# Antibody Fv variants against a Bacillota helix-hairpin-helix domain-containing protein

Target sequence: MTPPDESGPAAGAQGEPAEETAPPAPGDQAVEEEAASFRLDPNTASYEELQTLPGIGPVLAARIIEYRETMGKFRTIDDLLAVKGIGEKTLAKIRPYLVIKE

Starting Fv, with each chain numbered sequentially: VH: QVQLLQSGAELVRPGASVTLSCKASGYEFIFHATHWVKQTPVRGLDWIGAFLAIDDITASNQKVKGRAILTADKSSSTAYMELRSLTSEDSAVYYCTRQAFNGLLDVWGTGTTVTVSS VL: DVLMTQTPLSLPVSLGGQASISCRSSQSLLDSNGETKLEWYLQKPGQSPKLLIYKVSNRFSGVPDRFSGSGSGTDFTLKISRVETEDLGVYYCFQRLDGRHTFGGGTKLEIK

Structure prediction before any mutation:
């Protein structure tokens, strides 16, 4: 019996460059407050949840997951800099939406 | 259909090197780490290491560090493991296996038997 | 390193009977996120390993409900009810806490 593939939409969409998005329009303060209410843990967030982060497309979401599942969990948010394609600029954009629990 | 097809059996002499291949099909190879697992009758399954093609990152068991070199050819969706300085203790069946996005090893290759004869 | 100890090494059972396989880790497998990445694999004779159970107790797709996993911390169990001939093979527990990957030594299930 062949196990099913857990790689749903990623199997067909992978290899695309990370999507670049503009900063939110007027109401940046409201967007920042909303983001704090729905923070994601990069150690447990799904492939789909990671792609809700600004600038995180299929490629970067896969890189985050592959790193944490193979190399071990992120201990601080700054540990995401170890993931290829996540630099200081990208980290600054996603940091308000992240939490590392415990 | 998601598959991992491994290279054929190898008969090698002690002290030599061997390179095993694992060709992936049916999925986006670079988005999924490829793991390598050794199997002997006495010890069962032993994890060797993994290669994350999307990042060119290797994780490996400290017992084989420096002797097992994990690489991939992204254009052919093929993972490789080179074993150097072979001894009779390296005689085993070697599997490659795919890591799904939830971390599970959900697809396994067919296995490659390596026999090191002195 | 996290050591994984399986018992028994060999387990003869009658068809239709029950089997219970123990797996014990040298340290707690509970991670800081409240998850326990403990898995069970079956290797049938002449085949590659196949995933049966993940996160202690979740059956992988297509795995019959006569397979059940349980445990926490350092002590884990795989139970097989109504054993069938297709269940023959070697069962391995596996842990991957914080990127450290360890298989247990295996338990060979044999029909008596």
């Amino acid at each position: 019996m062949t196990p099913p593939d857990e790689s749903g939409p990623a199997a067909g969409a992978q290899g695309e460059p990370a999507e670049e998005t503009a900063p939110p329009a007027p109401g940046d303060q409201a967007v920042e407050e909303e983001a704090a209410s729905f923070r994601l843990d990069p150690n447990t967030a799904s492939y789909e949840e990671l792609q809700t982060l600004p600038g995180i497309g299929p490629v970067l979401a896969a890189r985050i997951i592959e790193y944490r599942e193979t190399m071990g969990k992120f201990r601080t948010i700054d540990d995401l800099l170890a993931v290829k394609g996540i630099g200081e600029k990208t980290l600054a954009k996603i940091r308000p939406y992240l939490v590392i629990k415990e | 259909q998601v598959q991992l097809l491994q290279s054929g059996a190898e008969l090698v002499r002690p002290g030599a090197s061997v390179t095993l291949s694992c060709k992936a099909s049916g999925y986006e190879f670079i988005f999924h780490a490829t793991h390598w697992v050794k199997q002997t009758p006495v010890r069962g399954l032993d994890w060797i290491g993994a290669f994350l093609a999307i990042d060119d990152i290797t994780a490996s068991n400290q017992k084989v560090k420096g002797r097992a070199i994990l690489t991939a050819d992204k254009s052919s969706s093929t993972a490789y493991m080179e074993l150097r300085s072979l001894t009779s203790e390296d005689s085993a069946v070697y599997y490659c296996t795919r890591q799904a996005f939830n971390g599970l090893l959900d697809v396994w290759g067919t296995g490659t038997t390596v026999t090191v004869s002195s | 390193d996290v050591l994984m100890t399986q018992t028994p090494l060999s387990l003869p059972v009658s068809l239709g009977g029950q089997a219970s396989i123990s797996c014990r880790s040298s340290q707690s497998l509970l991670d800081s996120n409240g998850e326990t990445k403990l898995e069970w694999y079956l290797q049938k004779p002449g085949q590659s390993p196949k995933l049966l159970i993940y996160k202690v107790s979740n059956r992988f797709s297509g795995v019959p409900d006569r397979f059940s996993g349980s445990g926490s911390g350092t002590d884990f169990t795989l139970k097989i009810s109504r054993v069938e001939t297709e269940d023959l093979g070697v069962y391995y527990c596996f842990q991957r806490l914080d990127g450290r990957h360890t298989f247990g030594g295996g338990t060979k299930l044999e029909i008596k």

Every structure and binding outcome described here is computed rather than measured.

## Light-chain H101R

The light-chain H101R variant's predicted grip on the target is tighter than before. His101, in CDR-L3, only grazes the target's Glu69 and Thr70, whereas Arg101 hydrogen-bonds to the backbone of both. Its longer, positive side chain plausibly suits the carbonyls near this helix end. The pose shifts, costing heavy-chain Asp55 its salt bridge to target Arg63. This candidate becomes the running best.

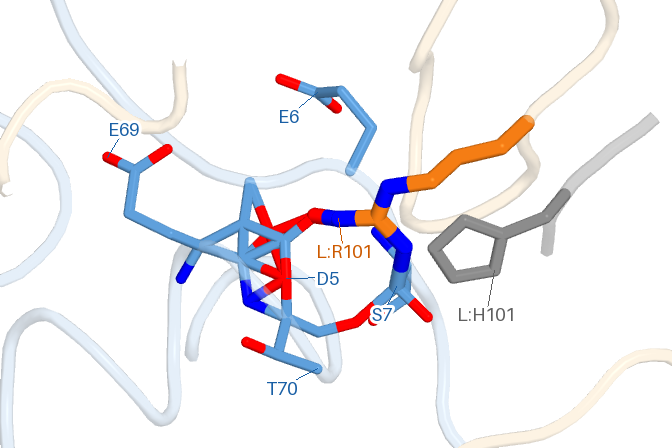
Light-chain H101R near target Glu69 and Thr70, with the old side chain gray, the new one orange and target residues blue. Only one of the repeated predictions is pictured each time, with dashes for its possible hydrogen bonds; the discussion ignores those that don't recur across predictions.

## Light-chain R96S

The likely effect of light-chain R96S is that binding gets much weaker. Arg96, in CDR-L3, forms a salt bridge with target Glu69, which short, neutral serine cannot reproduce. No reliable pose emerges, suggesting that the bridge matters in this setting. Arg96 stays.

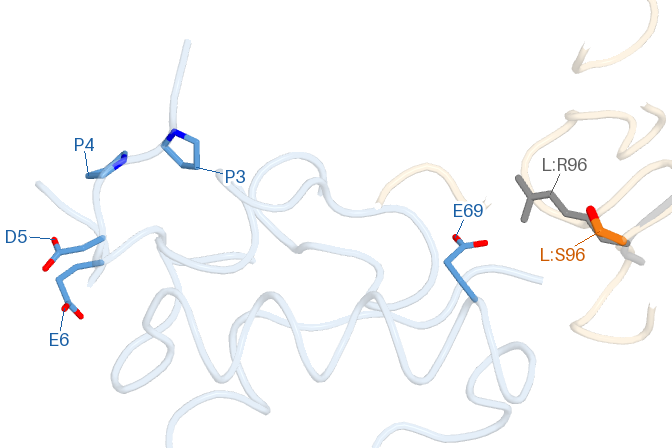
Light-chain R96S near target Glu69.

## Heavy-chain F101Y + light-chain L97V

With heavy-chain F101Y + light-chain L97V, modelled binding appears diminished. Heavy-chain Phe101, in CDR-H3, rests against the target's Tyr47, Ala62 and Ile65, while Tyr101 merely brushes Ile65, Glu66 and Glu69. The pose moves, and heavy-chain Phe31 leaves target Val59 and Ala62. A hydroxyl may fit this nonpolar patch poorly, but L97V could also contribute, despite making no lasting contact. Neither change is kept.

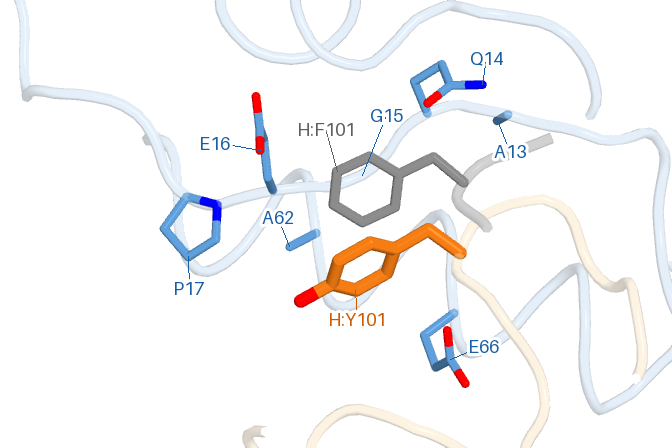
Heavy-chain F101Y near target Ala62 and Glu66.

## Light-chain L97Y + R100L

Relative to the running best, light-chain L97Y + R100L is predicted to bind worse. Neither CDR-L3 position holds a steady target contact, before or after. In a shifted pose, light-chain Asp98 gains bonds to the target's Lys73 backbone and Arg75, so the contacts do not explain the decline. The pair is dropped.

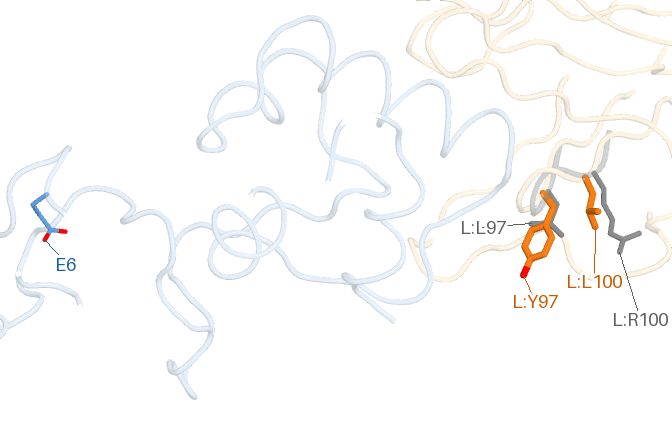
Light-chain L97Y + R100L near target Glu6.

## Light-chain G99R

Light-chain G99R leaves predicted binding about level with the running best. Gly99, in CDR-L3, lies loosely beside target Thr70 and Gly72; Arg99 leans on Met71 without finding a charged partner. Heavy-chain Gln99 gains packing on target Glu69 while heavy-chain Phe31 loses Val59, so gains and losses may cancel. The change is not adopted.

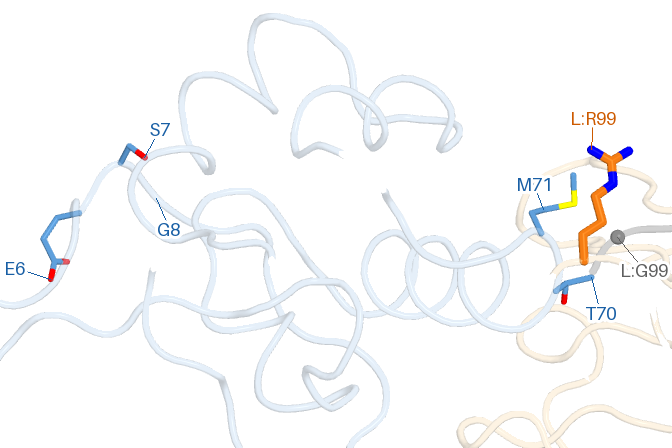
Light-chain G99R near target Thr70 and Met71.

## Heavy-chain I54D + light-chain R96T

The computed grip of heavy-chain I54D + light-chain R96T is about as tight as before. In CDR-H2, Asp54 exchanges isoleucine's packing on target Val59, Arg63 and Glu66 for a salt bridge to Arg63 and a backbone hydrogen bond to Lys84. Light-chain Thr96 gives up the bridge to target Glu69, and the pose shifts. That bridge is thus dispensable here, perhaps because the new one compensates. The running best stands.

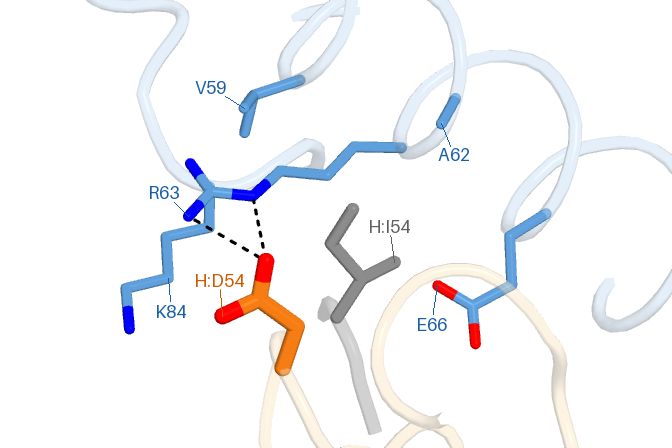
Heavy-chain I54D near target Val59, Arg63, Glu66 and Lys84.

## Heavy-chain D55E + A100N

The expected effect of heavy-chain D55E + A100N is stronger binding. In CDR-H2, Glu55 keeps aspartate's packing on target Arg63, adds Val83 and hydrogen-bonds to the Lys84 backbone. Position 100, in CDR-H3, only skims target Glu66 with either residue. Elsewhere, heavy-chain Gln99 settles against target Glu69 and light-chain Asn33 bonds to Asp41. Glutamate's extra reach is a plausible cause, though neither change is tested alone. Both are carried forward.

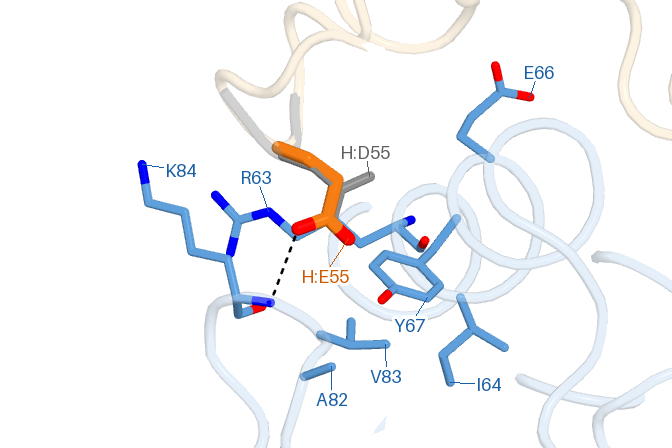
Heavy-chain D55E near target Arg63, Val83 and Lys84.

## Heavy-chain D56R + I57V

In the presence of heavy-chain D56R + I57V, predicted binding is greatly diminished. In CDR-H2, Ile57 covers target Tyr67 and Met71, but the smaller valine reaches only Met71. Position 56 stays at the fringe of target Lys84, now with a like charge, and light-chain Asn33 loses its bond to target Asp41. Lost packing and repulsion could both contribute. The pair is discarded.

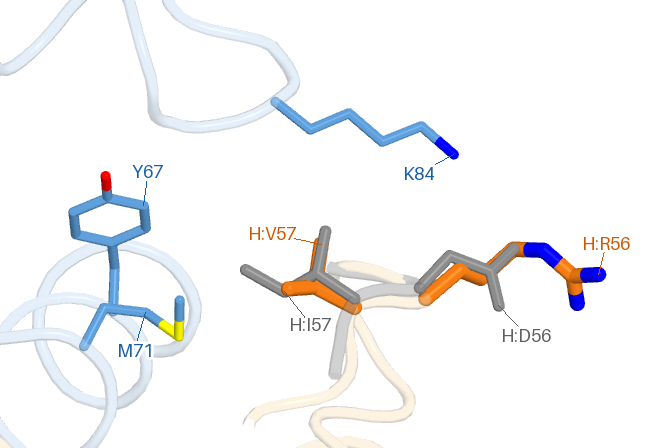
Heavy-chain D56R + I57V near target Tyr67, Met71 and Lys84.

## Heavy-chain N102D + light-chain R96Y

Compared with the running best, heavy-chain N102D + light-chain R96Y is expected to bind worse. Light-chain Tyr96 and Lys37 are both left without the earlier salt bridges to target Glu69, and heavy-chain Asp102, in CDR-H3, brings a negative charge to its edge. The surroundings probably suit this glutamate less well, even though light-chain Asp31 gains a bridge to target Lys73. Neither change is retained.

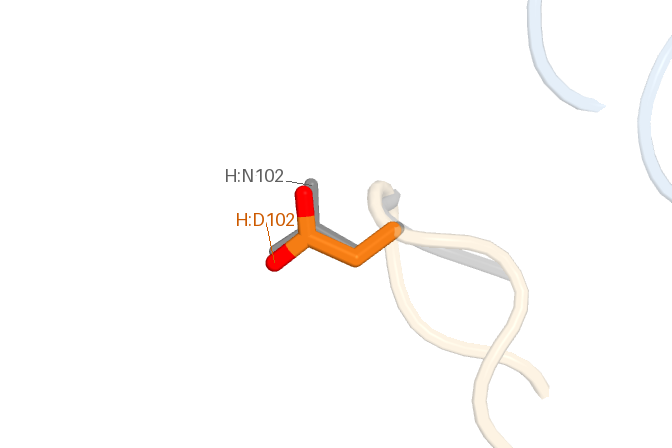
Heavy-chain N102D, with no target residue close enough to be drawn.

## Heavy-chain Q99Y

Heavy-chain Q99Y sends predicted binding far below that of the running best. Gln99, in CDR-H3, hydrogen-bonds to target Glu66 and Thr70 and lies against Glu69. With tyrosine, the binder has no dependable placement; the rigid ring is presumably too bulky for this polar site. Gln99 stays.

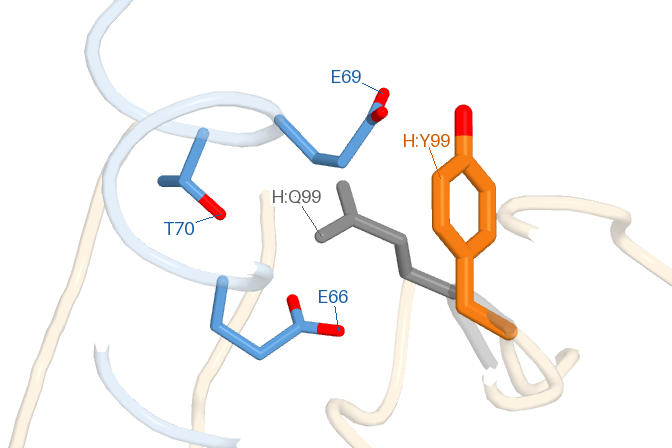
Heavy-chain Q99Y near target Glu66, Glu69 and Thr70.

## Heavy-chain A33E + light-chain R96Q

The modelled grip of heavy-chain A33E + light-chain R96Q is much looser than before. Heavy-chain Ala33, in CDR-H1, hydrogen-bonds through its backbone to target Glu66, so glutamate here could crowd and repel that residue. Light-chain Gln96 also lacks the charge to pair with target Glu69. No convincing pose is found, and the two effects cannot be separated. Both changes are dropped.

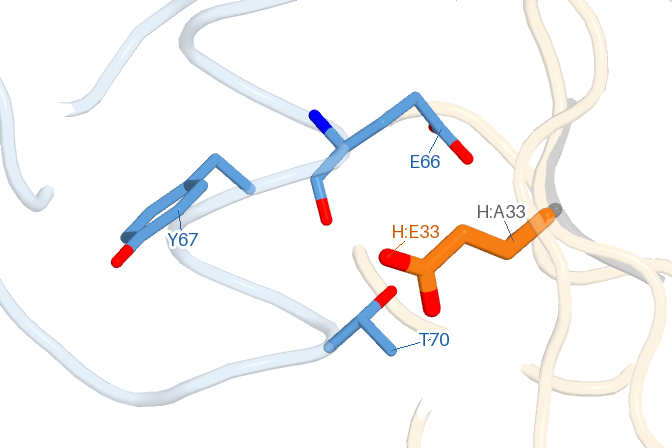
Heavy-chain A33E, laid onto the earlier design's pose, near target Glu66, Tyr67 and Thr70.

## Light-chain L30V + S32R

The likely effect of light-chain L30V + S32R is that binding gets stronger. In CDR-L1, Ser32 offers a hydrogen bond to target Lys73, whereas Arg32 stretches along Lys73 and Arg75 and bonds to the backbone of target Lys101. Position 30 has no steady contact either way. Light-chain Asp31 gains a salt bridge to target Lys73, while light-chain Lys37 loses its bridge to Glu69. Broader coverage of the target's loops may explain the gain, although S32R is not isolated. This candidate becomes the running best.

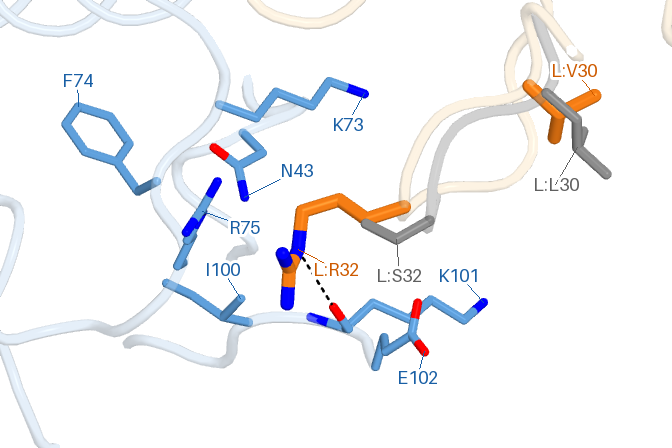
Light-chain L30V + S32R near target Lys73, Arg75 and Lys101, with the old binder laid onto the new pose.

## Light-chain Y54D + R59S

With light-chain Y54D + R59S, computed binding appears essentially unaffected. Framework position 54 and CDR-L2 position 59 make no persistent target contact with old or new residues, which probably explains the tolerance. Light-chain Asn33 adds packing on target Lys73 without evident benefit. The running best is unchanged.

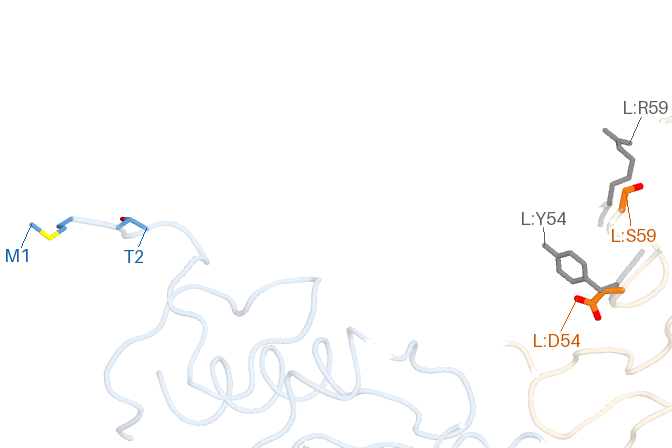
Light-chain Y54D + R59S near target Met1 and Thr2.

## Heavy-chain E55I + light-chain Y54S

Relative to the running best, heavy-chain E55I + light-chain Y54S is predicted to bind far worse, and it yields no trustworthy pose. Isoleucine cannot make the side-chain hydrogen bond that heavy-chain Glu55 offers the target's Lys84 backbone. Since light-chain Tyr54 has no steady contact and tolerated replacement in the previous candidate, E55I is the likelier cause, though unproven. Neither is kept.

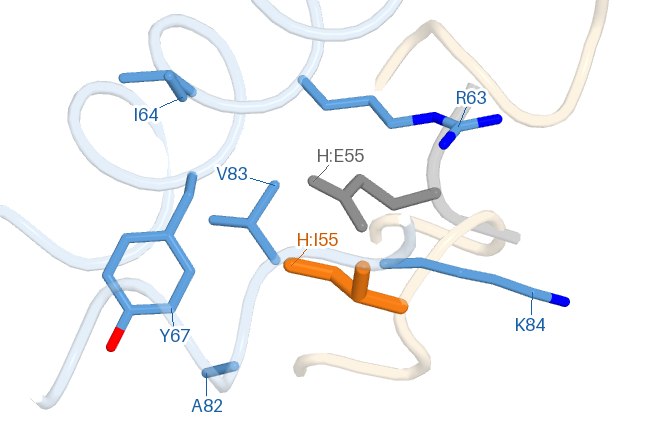
Heavy-chain E55I near target Arg63, Val83 and Lys84.

## Light-chain N33D

Light-chain N33D leaves expected binding roughly flat against the running best. Asn33, in CDR-L1, hydrogen-bonds to target Asp41 and Lys73 and touches Thr44; Asp33 instead forms a salt bridge with Lys73. As the pose shifts, light-chain Asp31 and Glu35 lose their own bridges to that lysine, and light-chain Arg32 releases target Lys101. The new charge seems only to replace existing interactions. Asn33 stays.

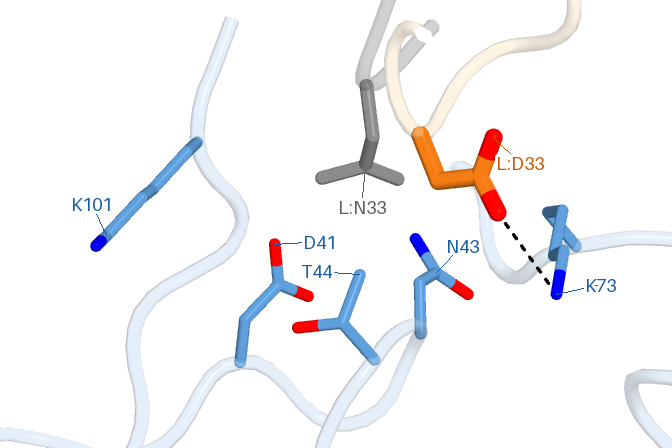
Light-chain N33D near target Asp41, Thr44 and Lys73.

## Heavy-chain F31I + light-chain K37Y

The predicted grip of heavy-chain F31I + light-chain K37Y is looser than before. In CDR-H1, Phe31 spans target Val59 and Ala62, but isoleucine retains only Ala62. In CDR-L1, Tyr37 replaces a like-charge approach to target Lys73 with a hydrogen bond and packing, yet light-chain Asp31 and Arg32 lose their contacts with that lysine. Either loss could outweigh the relief from repulsion. The pair is not adopted.

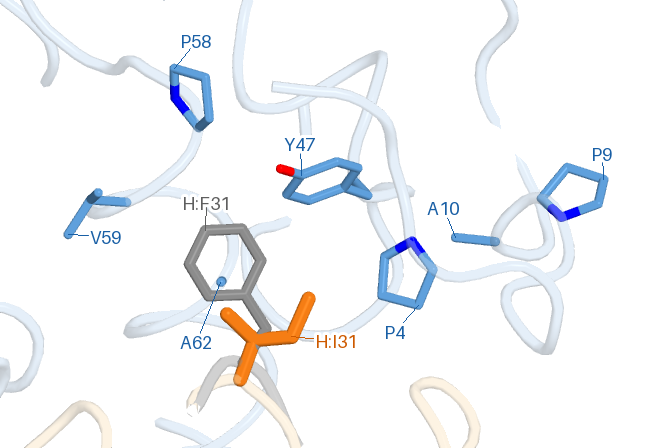
Heavy-chain F31I near target Val59 and Ala62.

## The overall best design

The overall best combines heavy-chain D55E + A100N with light-chain L30V + S32R + H101R. It is predicted to bind far better than the starting Fv, through a confidently modelled interface.

Final sequence: VH: QVQLLQSGAELVRPGASVTLSCKASGYEFIFHATHWVKQTPVRGLDWIGAFLAIEDITASNQKVKGRAILTADKSSSTAYMELRSLTSEDSAVYYCTRQNFNGLLDVWGTGTTVTVSS VL: DVLMTQTPLSLPVSLGGQASISCRSSQSLVDRNGETKLEWYLQKPGQSPKLLIYKVSNRFSGVPDRFSGSGSGTDFTLKISRVETEDLGVYYCFQRLDGRRTFGGGTKLEIK

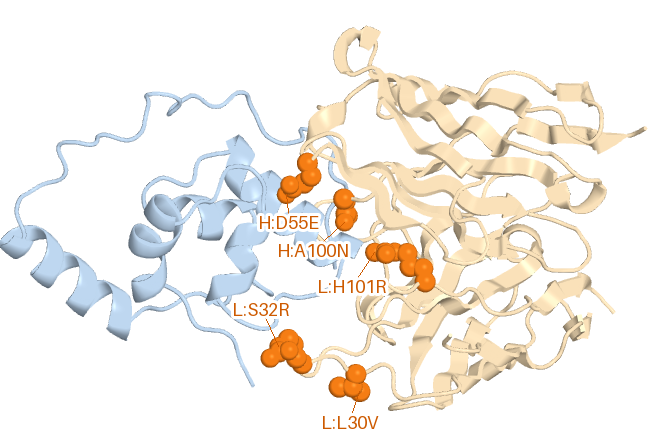
The whole final complex, with the target pale blue, the binder pale orange and side chains that differ from the start as orange spheres.

## What the target wants from a binder

On the target's helical surface, the predictions favor ample nonpolar side chains: heavy-chain Phe31 on Val59 and Ala62, Phe101 on Tyr47, Ala62 and Ile65, and Ile57 on Tyr67 and Met71. Heavy-chain Leu52 and Ile54 add further packing.

Around target Glu66, Glu69 and Thr70, they favor a small heavy-chain Ala33 and hydrogen-bond donors at heavy-chain Gln99 and light-chain Arg101. Light-chain Arg96 supplies a complementary charge; its loss is tolerated only in the candidate pairing threonine with heavy-chain I54D.

At the target's loops, they favor long polar side chains that reach the backbone: heavy-chain Glu55 to Lys84 and light-chain Arg32 to Lys101. Light-chain Asp31, Asn33 and Glu35 already engage target Lys73, and another acid there brings no predicted gain.

The predictions argue against a bulky ring at heavy-chain 99. More tentatively, because these changes come in pairs, they discourage trimming heavy-chain Phe31 or Ile57, adding a hydroxyl to heavy-chain Phe101, making heavy-chain 55 nonpolar, or placing acids beside target Glu66 and Glu69.